Mutating a nanobody against a putative bacterial restriction endonuclease domain

Our target comes from a bacterial protein containing a putative restriction endonuclease domain: MAYFDVAPDLVVEVLSPDDRAVDLNQKLREYFEIGVHLVWVADPEARVVSAYRSLTDIREFDASATLPGDDVLPGFEVAVGSLFEE

Our starting binder is this nanobody: QVQLVESGGGLAQAGGSLRLSCAASGRTLGVLIMAWFRQPPGKEREFVAAGIWLSDSTYYADSVKGRFTISRDNAKNTVYLQMNSLKPEDTAVYYCAASNAFGYSNPRYYGYWGQGTQVTVSS

This is the structural model for those sequences.
């Protein structure tokens, strides 16, 4: 059964040249306030993904690393470099 | 800006099969999940199936489990819905959708939608 107000478990954000740090921080606060468990922030210029479990629990994954789904997407993993090809 | 184009719809007999395709183009970085929804005549749009981009993880509505299979070809940026053992109740416009968020059955989490392809199953 679908729930209209269920918060997503995982959100992916992709940075663009126009993004400001204060806007990203506000968006992250809002996600965690509504109950999102994990946010991936992809930076195509730096070719890294930052995995936020909270505003203070952050892991960074560079292009040589594998990004895990943890408990949110059990068994999922992806090579970070592959996200930025093409 | 992701563009989604469905194809493969048409007329089938009950018990038959069809395969739908959804080609994704444009900026697909950030897409986490791709899904199929359908809108039967006179009814609201309902979830059918979803797959995690670049993963084998899949999810199905109970009404289609065992009959429909979602799959993908990453080289072609294309997602498929194989529909077997079709029933007249499967008659609907089928929509491909994409999301940057995991909430697979809720259409409000899907920001990109195709135009739809008609599937008609006659008895």
């Amino acid at each position: 059964m679908a729930y209209f107000d269920v918060a997503p478990d995982l959100v992916v954000e992709v940075l663009s040249p126009d993004d400001r740090a204060v806007d990203l921080n506000q968006k992250l606060r809002e996600y965690f306030e509504i109950g999102v468990h994990l946010v991936w922030v992809a930076d195509p210029e730096a070719r890294v993904v930052s995995a936020y479990r909270s505003l203070t629990d952050i892991r960074e994954f560079d292009a040589s690393a594998t990004l895990p789904g943890d408990d949110v997407l059990p068994g999922f993993e992806v090579a970070v470099g592959s996200l930025f090809e093409e | 800006q992701v563009q989604l184009v469905e194809s493969g719809g048409g007329l089938a007999q009950a018990g038959g099969s069809l395969r739908l395709s959804c080609a994704a183009s444009g900026r697909t970085l950030g897409v986490l999940i791709m899904a199929w929804f359908r809108q039967p005549p006179g009814k609201e749009r309902e979830f059918v199936a979803a797959g995690i981009w670049l993963s084998d993880s899949t999810y199905y509505a109970d009404s289609v489990k065992g009959r429909f299979t979602i799959s993908r070809d990453n080289a072609k940026n294309t997602v498929y819905l194989q529909m077997n053992s079709l029933k007249p109740e499967d008659t609907a416009v089928y929509y491909c959708a994409a999301s940057n968020a995991f909430g697979y059955s809720n259409p409000r989490y899907y920001g990109y939608w195709g135009q739809g392809t008609q599937v008609t199953v006659s008895s």

Residues are numbered sequentially along each chain, not by an antibody scheme. The structures and binding changes are all computed, with nothing measured in the lab.

Let's look at the site. The nanobody's third binding loop, CDR3, lies along a target strand running from Asp9 to Val14. Binder residues Asn100 and Phe102 hydrogen-bond to that strand, backbone to backbone, while Ala101 and Tyr109 rest against target Pro8. From CDR1, Leu29 meets target Val14, Leu83 and Phe84, and Leu32 meets target Leu10 and Val12. From CDR2, Ile52 touches target Leu73 and Phe76, and Ser55 shares that phenylalanine.

The mutant F102N/S105G/Y109W is predicted to be a far stronger hit than the starting design. Phe102 lay against target Asp9 and Leu73; Asn102 instead hydrogen-bonds to Asp9, plausibly a better match for an acid, and keeps the backbone bond to target Leu10. Trp109 gives up the tyrosine's bonds to the target backbone but spreads its larger ring across target Pro8 and Ile34. Gly105 only grazes target Tyr3. We cannot divide the credit, and all three mutations carry forward.

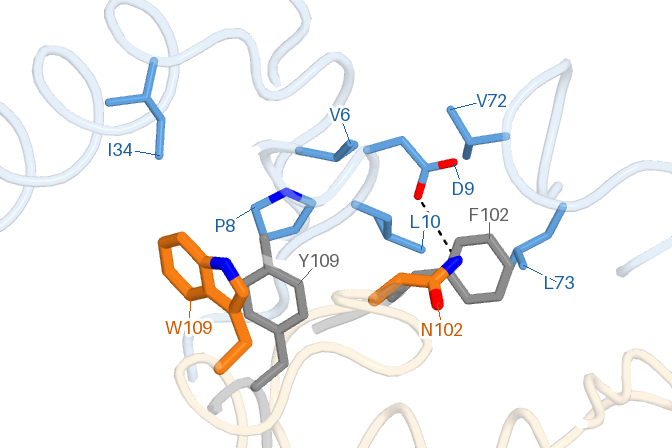
F102N and Y109W near target Pro8, Asp9 and Ile34, with old side chains gray, new ones orange and target residues blue. Throughout, dashed lines are the polar contacts of just the one model drawn; the text follows the consensus of the predictions, so the two can differ.

In terms of predicted binding, Y104L/G105P/R108Y is a step backward from the best design so far. Tyr104 leaned on target Asp9 and hydrogen-bonded to it, and leucine does neither. Binder Asn102 also loses its bond to that acid's side chain. Tyr108 picks up target Phe4, apparently too little compensation. As with any setback, we discard the mutant.

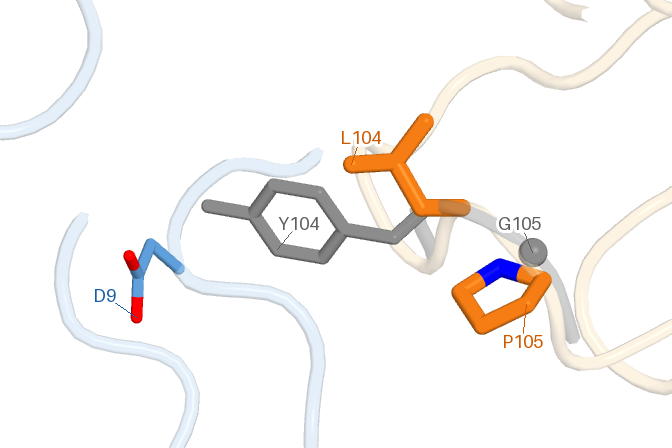
Y104L and G105P beside target Asp9.

For N102F/Y104R, predicted affinity goes sharply down. Both replaced residues hydrogen-bonded to target Asp9. You might expect arginine to suit that acid, but the mutant cannot be placed reliably on the target, so we have no new contacts to inspect.

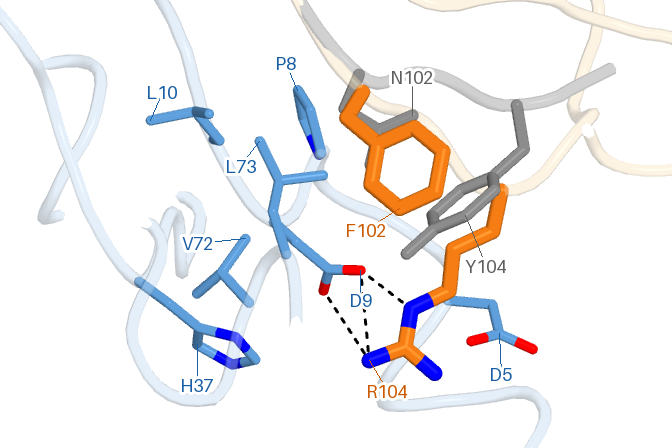
N102F and Y104R with target Asp9, Leu10 and Leu73.

Applied to this binder, L54W/N106Y is predicted to loosen binding. Leu54 touched target Phe76, and tryptophan adds target Trp40 and Leu83. Tyr106 settles on target Val6, which the asparagine only brushed. These added hydrophobic contacts look attractive and do not explain the loss.

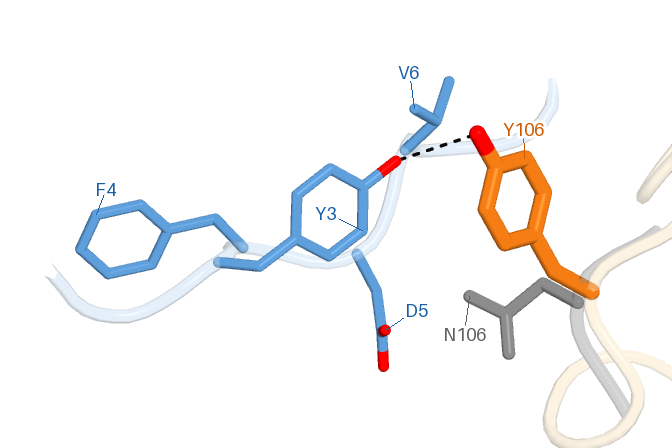
N106Y beside target Tyr3, Phe4, Asp5 and Val6.

The G30W/N100F mutant's modelled engagement with the target fades greatly. Where Gly30 made little contact, tryptophan covers a patch including target Val14, Leu83 and Phe84. Phe100 keeps the backbone pairing with target Val12 but loses asparagine's additional hydrogen bond. The binder shifts, Leu29 leaves target Val14 and Phe84, and Ile52 leaves target Leu73. The new bulk may simply displace existing packing.

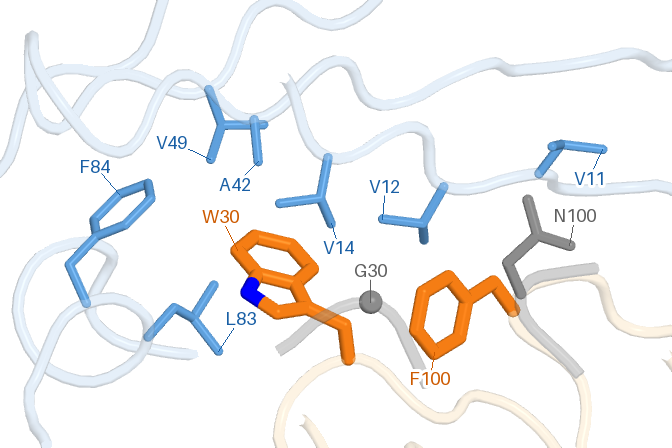
G30W and N100F among target Val12, Val14, Leu83 and Phe84.

The binder with I33L/P107R is a stronger predicted hit than the best design so far. Neither position holds a steady target contact, before or after. Elsewhere, Trp109 gains target Tyr31, while Asn102 loses its hydrogen bond to target Asp9. An indirect effect on loop shape is possible, though the contacts leave the cause open. We keep both mutations.

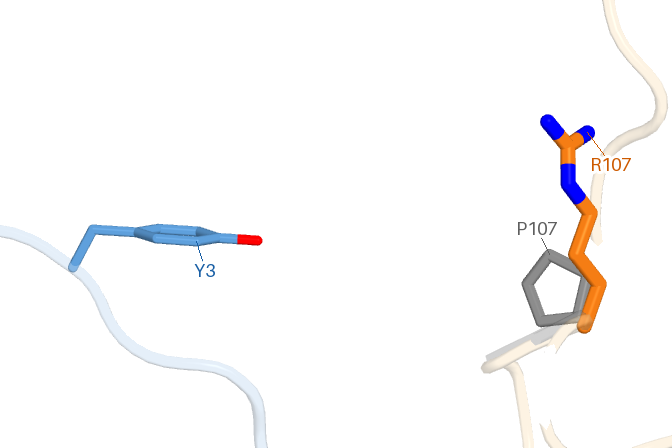
P107R shown with target Tyr3.

In computed binding, L29F/L54A/S55D is a long step backward. Leu29 sat against target Val14, Leu83 and Phe84, while Leu54 and Ser55 lay on target Phe76. No dependable arrangement emerges for the mutant. Enlarging one leucine, trimming the other and putting a charge beside an aromatic ring could each contribute.

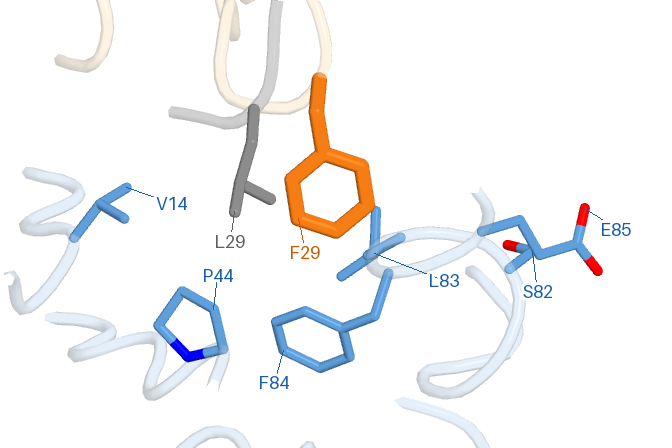
L29F, overlaid on the earlier design's pose, near target Val14, Leu83 and Phe84.

With L32F/L54M, expected affinity drops steeply. Leu32 rested on target Leu10 and Val12, and Leu54 on target Phe76. Both replacements are hydrophobic, yet the mutant's placement becomes uncertain, which suggests that shape matters on this surface as well as greasiness.

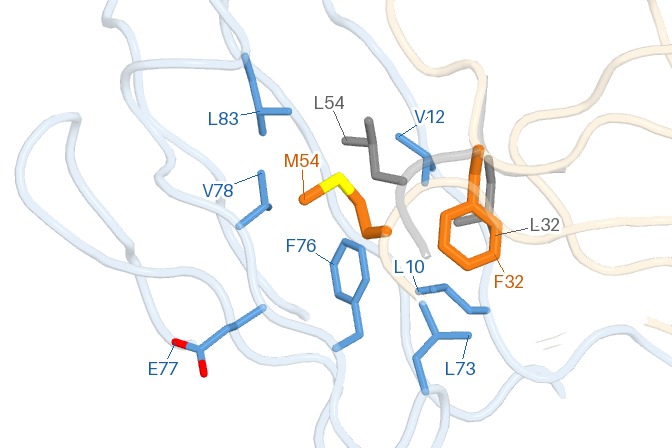
L32F and L54M, overlaid on the earlier design's pose, near target Leu10, Val12 and Phe76.

Applying S57T/Y104H yields a tighter predicted binder. Position 57 has no lasting target contact with either side chain. Tyr104 has by now lost its steady hold on the target, and histidine just grazes target Asp9. Meanwhile, binder Asn102 regains its hydrogen bond to that acid, perhaps because the smaller ring leaves it room. Both mutations join the best design so far.

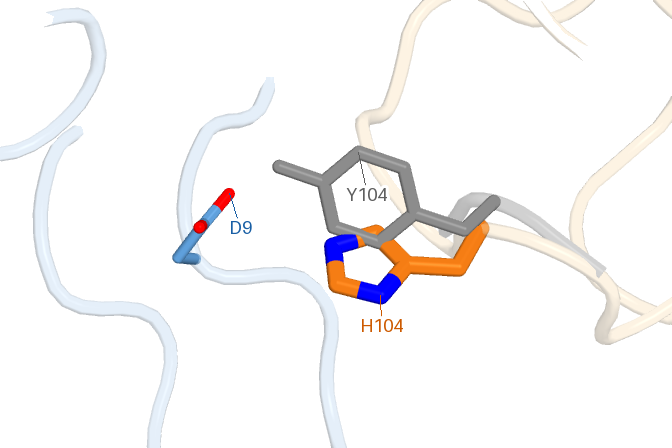
Y104H beside target Asp9.

The W53R/N102F/H104R mutant's predicted engagement falls away sharply. Trp53 had no steady target contact, but Asn102 bonded to target Asp9 and Leu10, with His104 close by. The new complex is too uncertain to read. Losing the asparagine is one candidate cause, though either arginine could also matter.

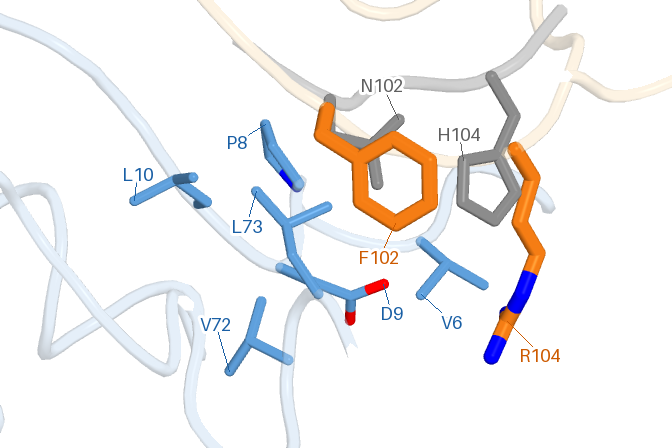
N102F and H104R near target Asp9, Leu10 and Leu73.

The binder with N106D/W109Y is a far weaker predicted hit. Asn106 hydrogen-bonded to the backbone of target Phe4; aspartate instead brings a negative charge close to target Asp5, where we would expect repulsion. Tyr109 keeps target Pro8 but lacks tryptophan's reach to target Ile34. Either mutation could account for the loss.

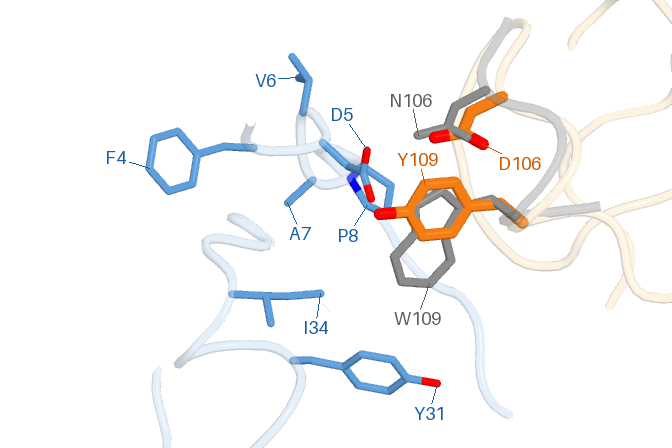
W109Y and N106D with target Phe4, Asp5, Pro8 and Ile34.

For modelled binding, L32I/A101V/N102F is a major step back. All three original residues touched the target strand, with little Ala101 tucked against target Pro8 and Val11. Isoleucine and valine branch close to the backbone and might crowd this pairing, but without a trustworthy structure that remains a guess, and Asn102 is gone too.

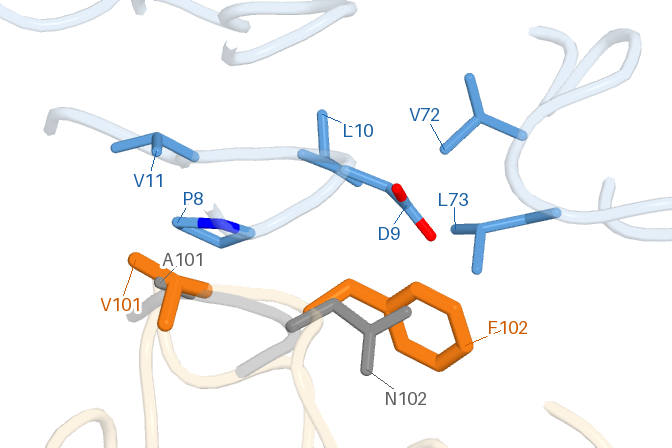
N102F and A101V along target Pro8, Asp9, Leu10 and Val11.

For D56G/N102F/G103D, computed affinity is far down. Here we can see Phe102: it pairs with the target backbone and reaches target Leu73, but its ring cannot replace asparagine's hydrogen bond to target Asp9. Asp103 presses on target Pro8, which glycine only skimmed, and position 56 stays out of contact. Binder Leu32 and Ala101 lose target Val12 and Val11 respectively, suggesting a disturbed fit along the strand.

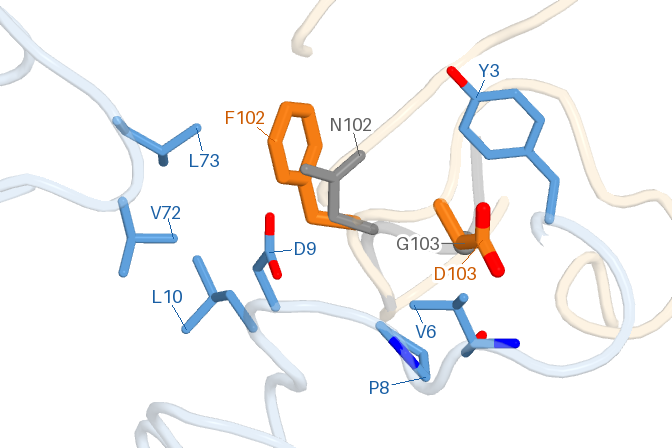
N102F and G103D near target Pro8, Asp9, Leu10 and Leu73.

N102F/W109Y, applied to the best design so far, yields a much looser binder in the prediction. It restores two starting residues, removing the asparagine that bonds to target Asp9 and the tryptophan that spans target Pro8 and Ile34. No convincing placement results. This supports the value of at least one of those residues without telling us which.

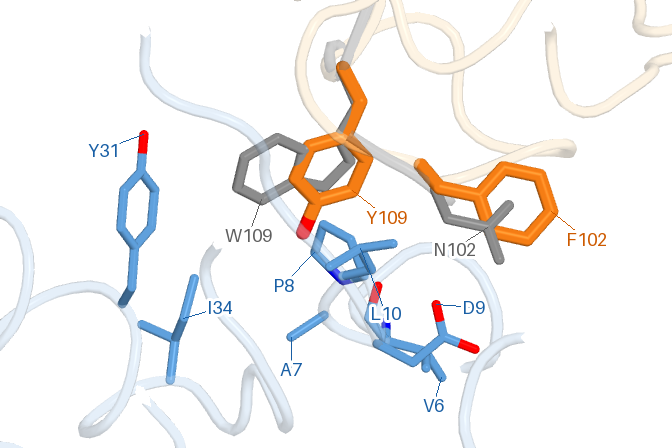
N102F and W109Y, overlaid on the earlier design's pose, near target Pro8, Asp9 and Ile34.

The L29M/N102K mutant's engagement is expected to weaken greatly. It replaces the leucine on target Val14, Leu83 and Phe84, along with the asparagine at target Asp9, and its own contacts are unresolved. Lysine offers the opposite charge to that acid but may be too long, while flexible methionine may fit less snugly than leucine.

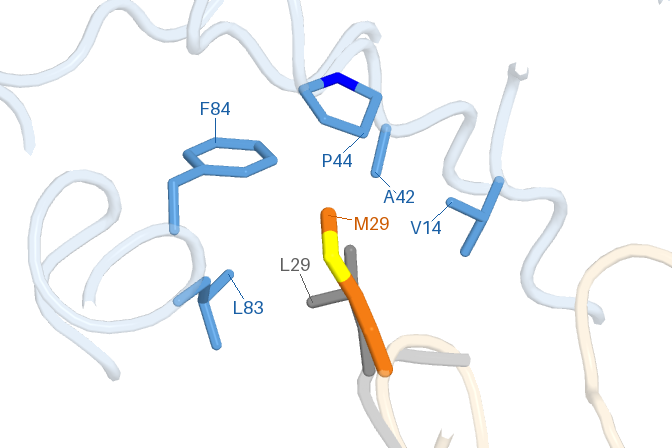
L29M among target Val14, Leu83 and Phe84.

The binder with G30A/N100T/R108G comes out as a much weaker predicted hit, with no reliable bound arrangement. Gly30 and Arg108 touched the target only lightly, whereas Asn100 held the backbone of target Val12 in two ways. Shorter threonine may miss the side-chain bond, and moving glycines around could also alter the loops.

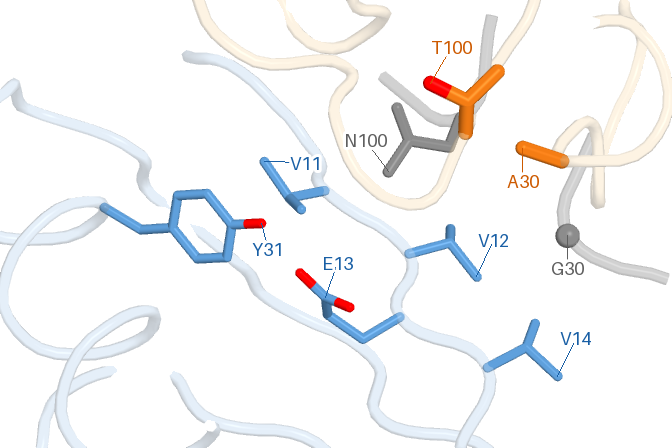
N100T and G30A beside target Val11, Val12, Glu13 and Val14.

In terms of predicted binding, L32E/N106D is a large step backward. Leu32 covered target Leu10 and Val12, and Asn106 bonded to the backbone of target Phe4. We cannot place the mutant with confidence, but in the old arrangement one new acid would face hydrophobic side chains and the other would approach target Asp5.

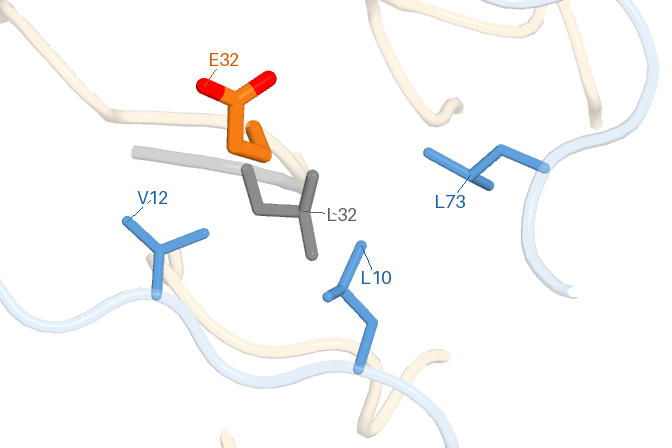
L32E, overlaid on the earlier design's pose, near target Leu10, Val12 and Leu73.

With S55P/R108K/W109Q, predicted affinity plunges, and the binding geometry is left in doubt. Ser55 lay on target Phe76, Arg108 brushed target Phe4 and Asp5, and Trp109 covered target Pro8 and Ile34. Glutamine lacks that broad hydrophobic face, a plausible cost, although proline might also distort CDR2.

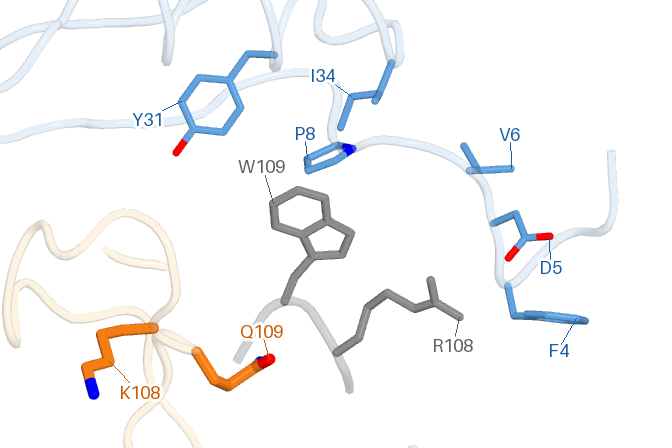
W109Q and R108K, overlaid on the earlier design's pose, near target Phe4, Asp5, Pro8 and Ile34.

Applying L29Y/G103L yields a far looser modelled binder. Tyr29 keeps target Val14 but trades target Leu83 and Phe84 for Pro44. Leu103 leans on target Pro8, which glycine scarcely met. Elsewhere, binder Ile52 loses target Leu73, Ala101 loses target Val11, and Asn102 bonds to the backbone of target Asp9 instead of its side chain. The larger residues seem to unsettle their surroundings.

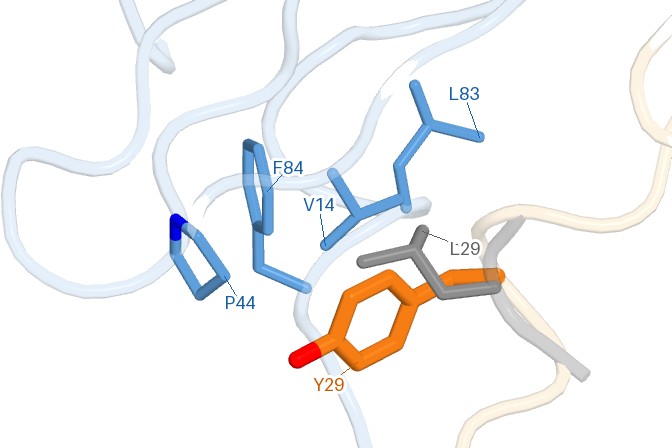
L29Y with target Val14, Pro44, Leu83 and Phe84.

That leaves I33L/S57T/F102N/Y104H/S105G/P107R/Y109W as our best design overall. It is predicted to bind far better than the start, with moderate confidence in the interface.

Here is its sequence: QVQLVESGGGLAQAGGSLRLSCAASGRTLGVLLMAWFRQPPGKEREFVAAGIWLSDTTYYADSVKGRFTISRDNAKNTVYLQMNSLKPEDTAVYYCAASNANGHGNRRWYGYWGQGTQVTVSS

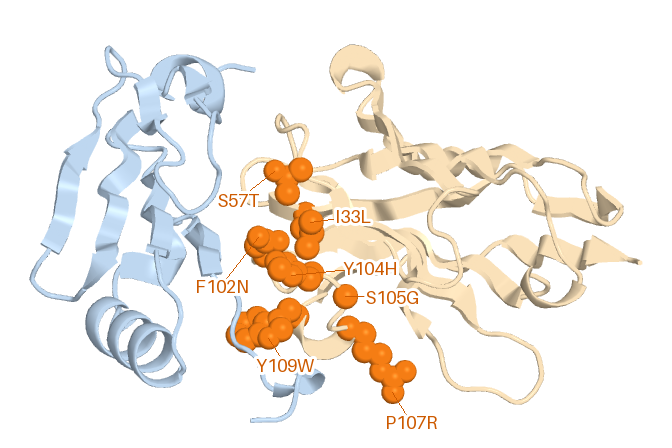
The whole final complex, with the target pale blue, the binder pale orange and side chains that differ from the start as orange spheres.

So what does this target want from a binder? The predictions favor a CDR3 paired with the target strand: Asn100 bonding to target Val12, a small Ala101 against target Pro8 and Val11, and a short, polar Asn102 bonding to target Asp9 and Leu10. Further along, they favor neutral Asn106 at the backbone of target Phe4 and a broad aromatic Trp109 over target Pro8 and Ile34. The hydrophobic surface appears to suit medium aliphatic side chains, with Leu29 on target Val14, Leu83 and Phe84, Leu32 on target Leu10 and Val12, Ile52 on target Leu73, and Leu54, beside small Ser55, on target Phe76.

The predictions disfavor mutants with acids at binder positions 32, 55 or 106, aromatic bulk at 29, 30, 32, 54 or 100, larger residues in place of Gly103, or phenylalanine or lysine at 102. Because the mutations come in groups, each of these preferences is an inference. Together they favor preserving the strand pairing and the close fit around it over simply adding contact, with room for adjustment at positions that hardly touch the target.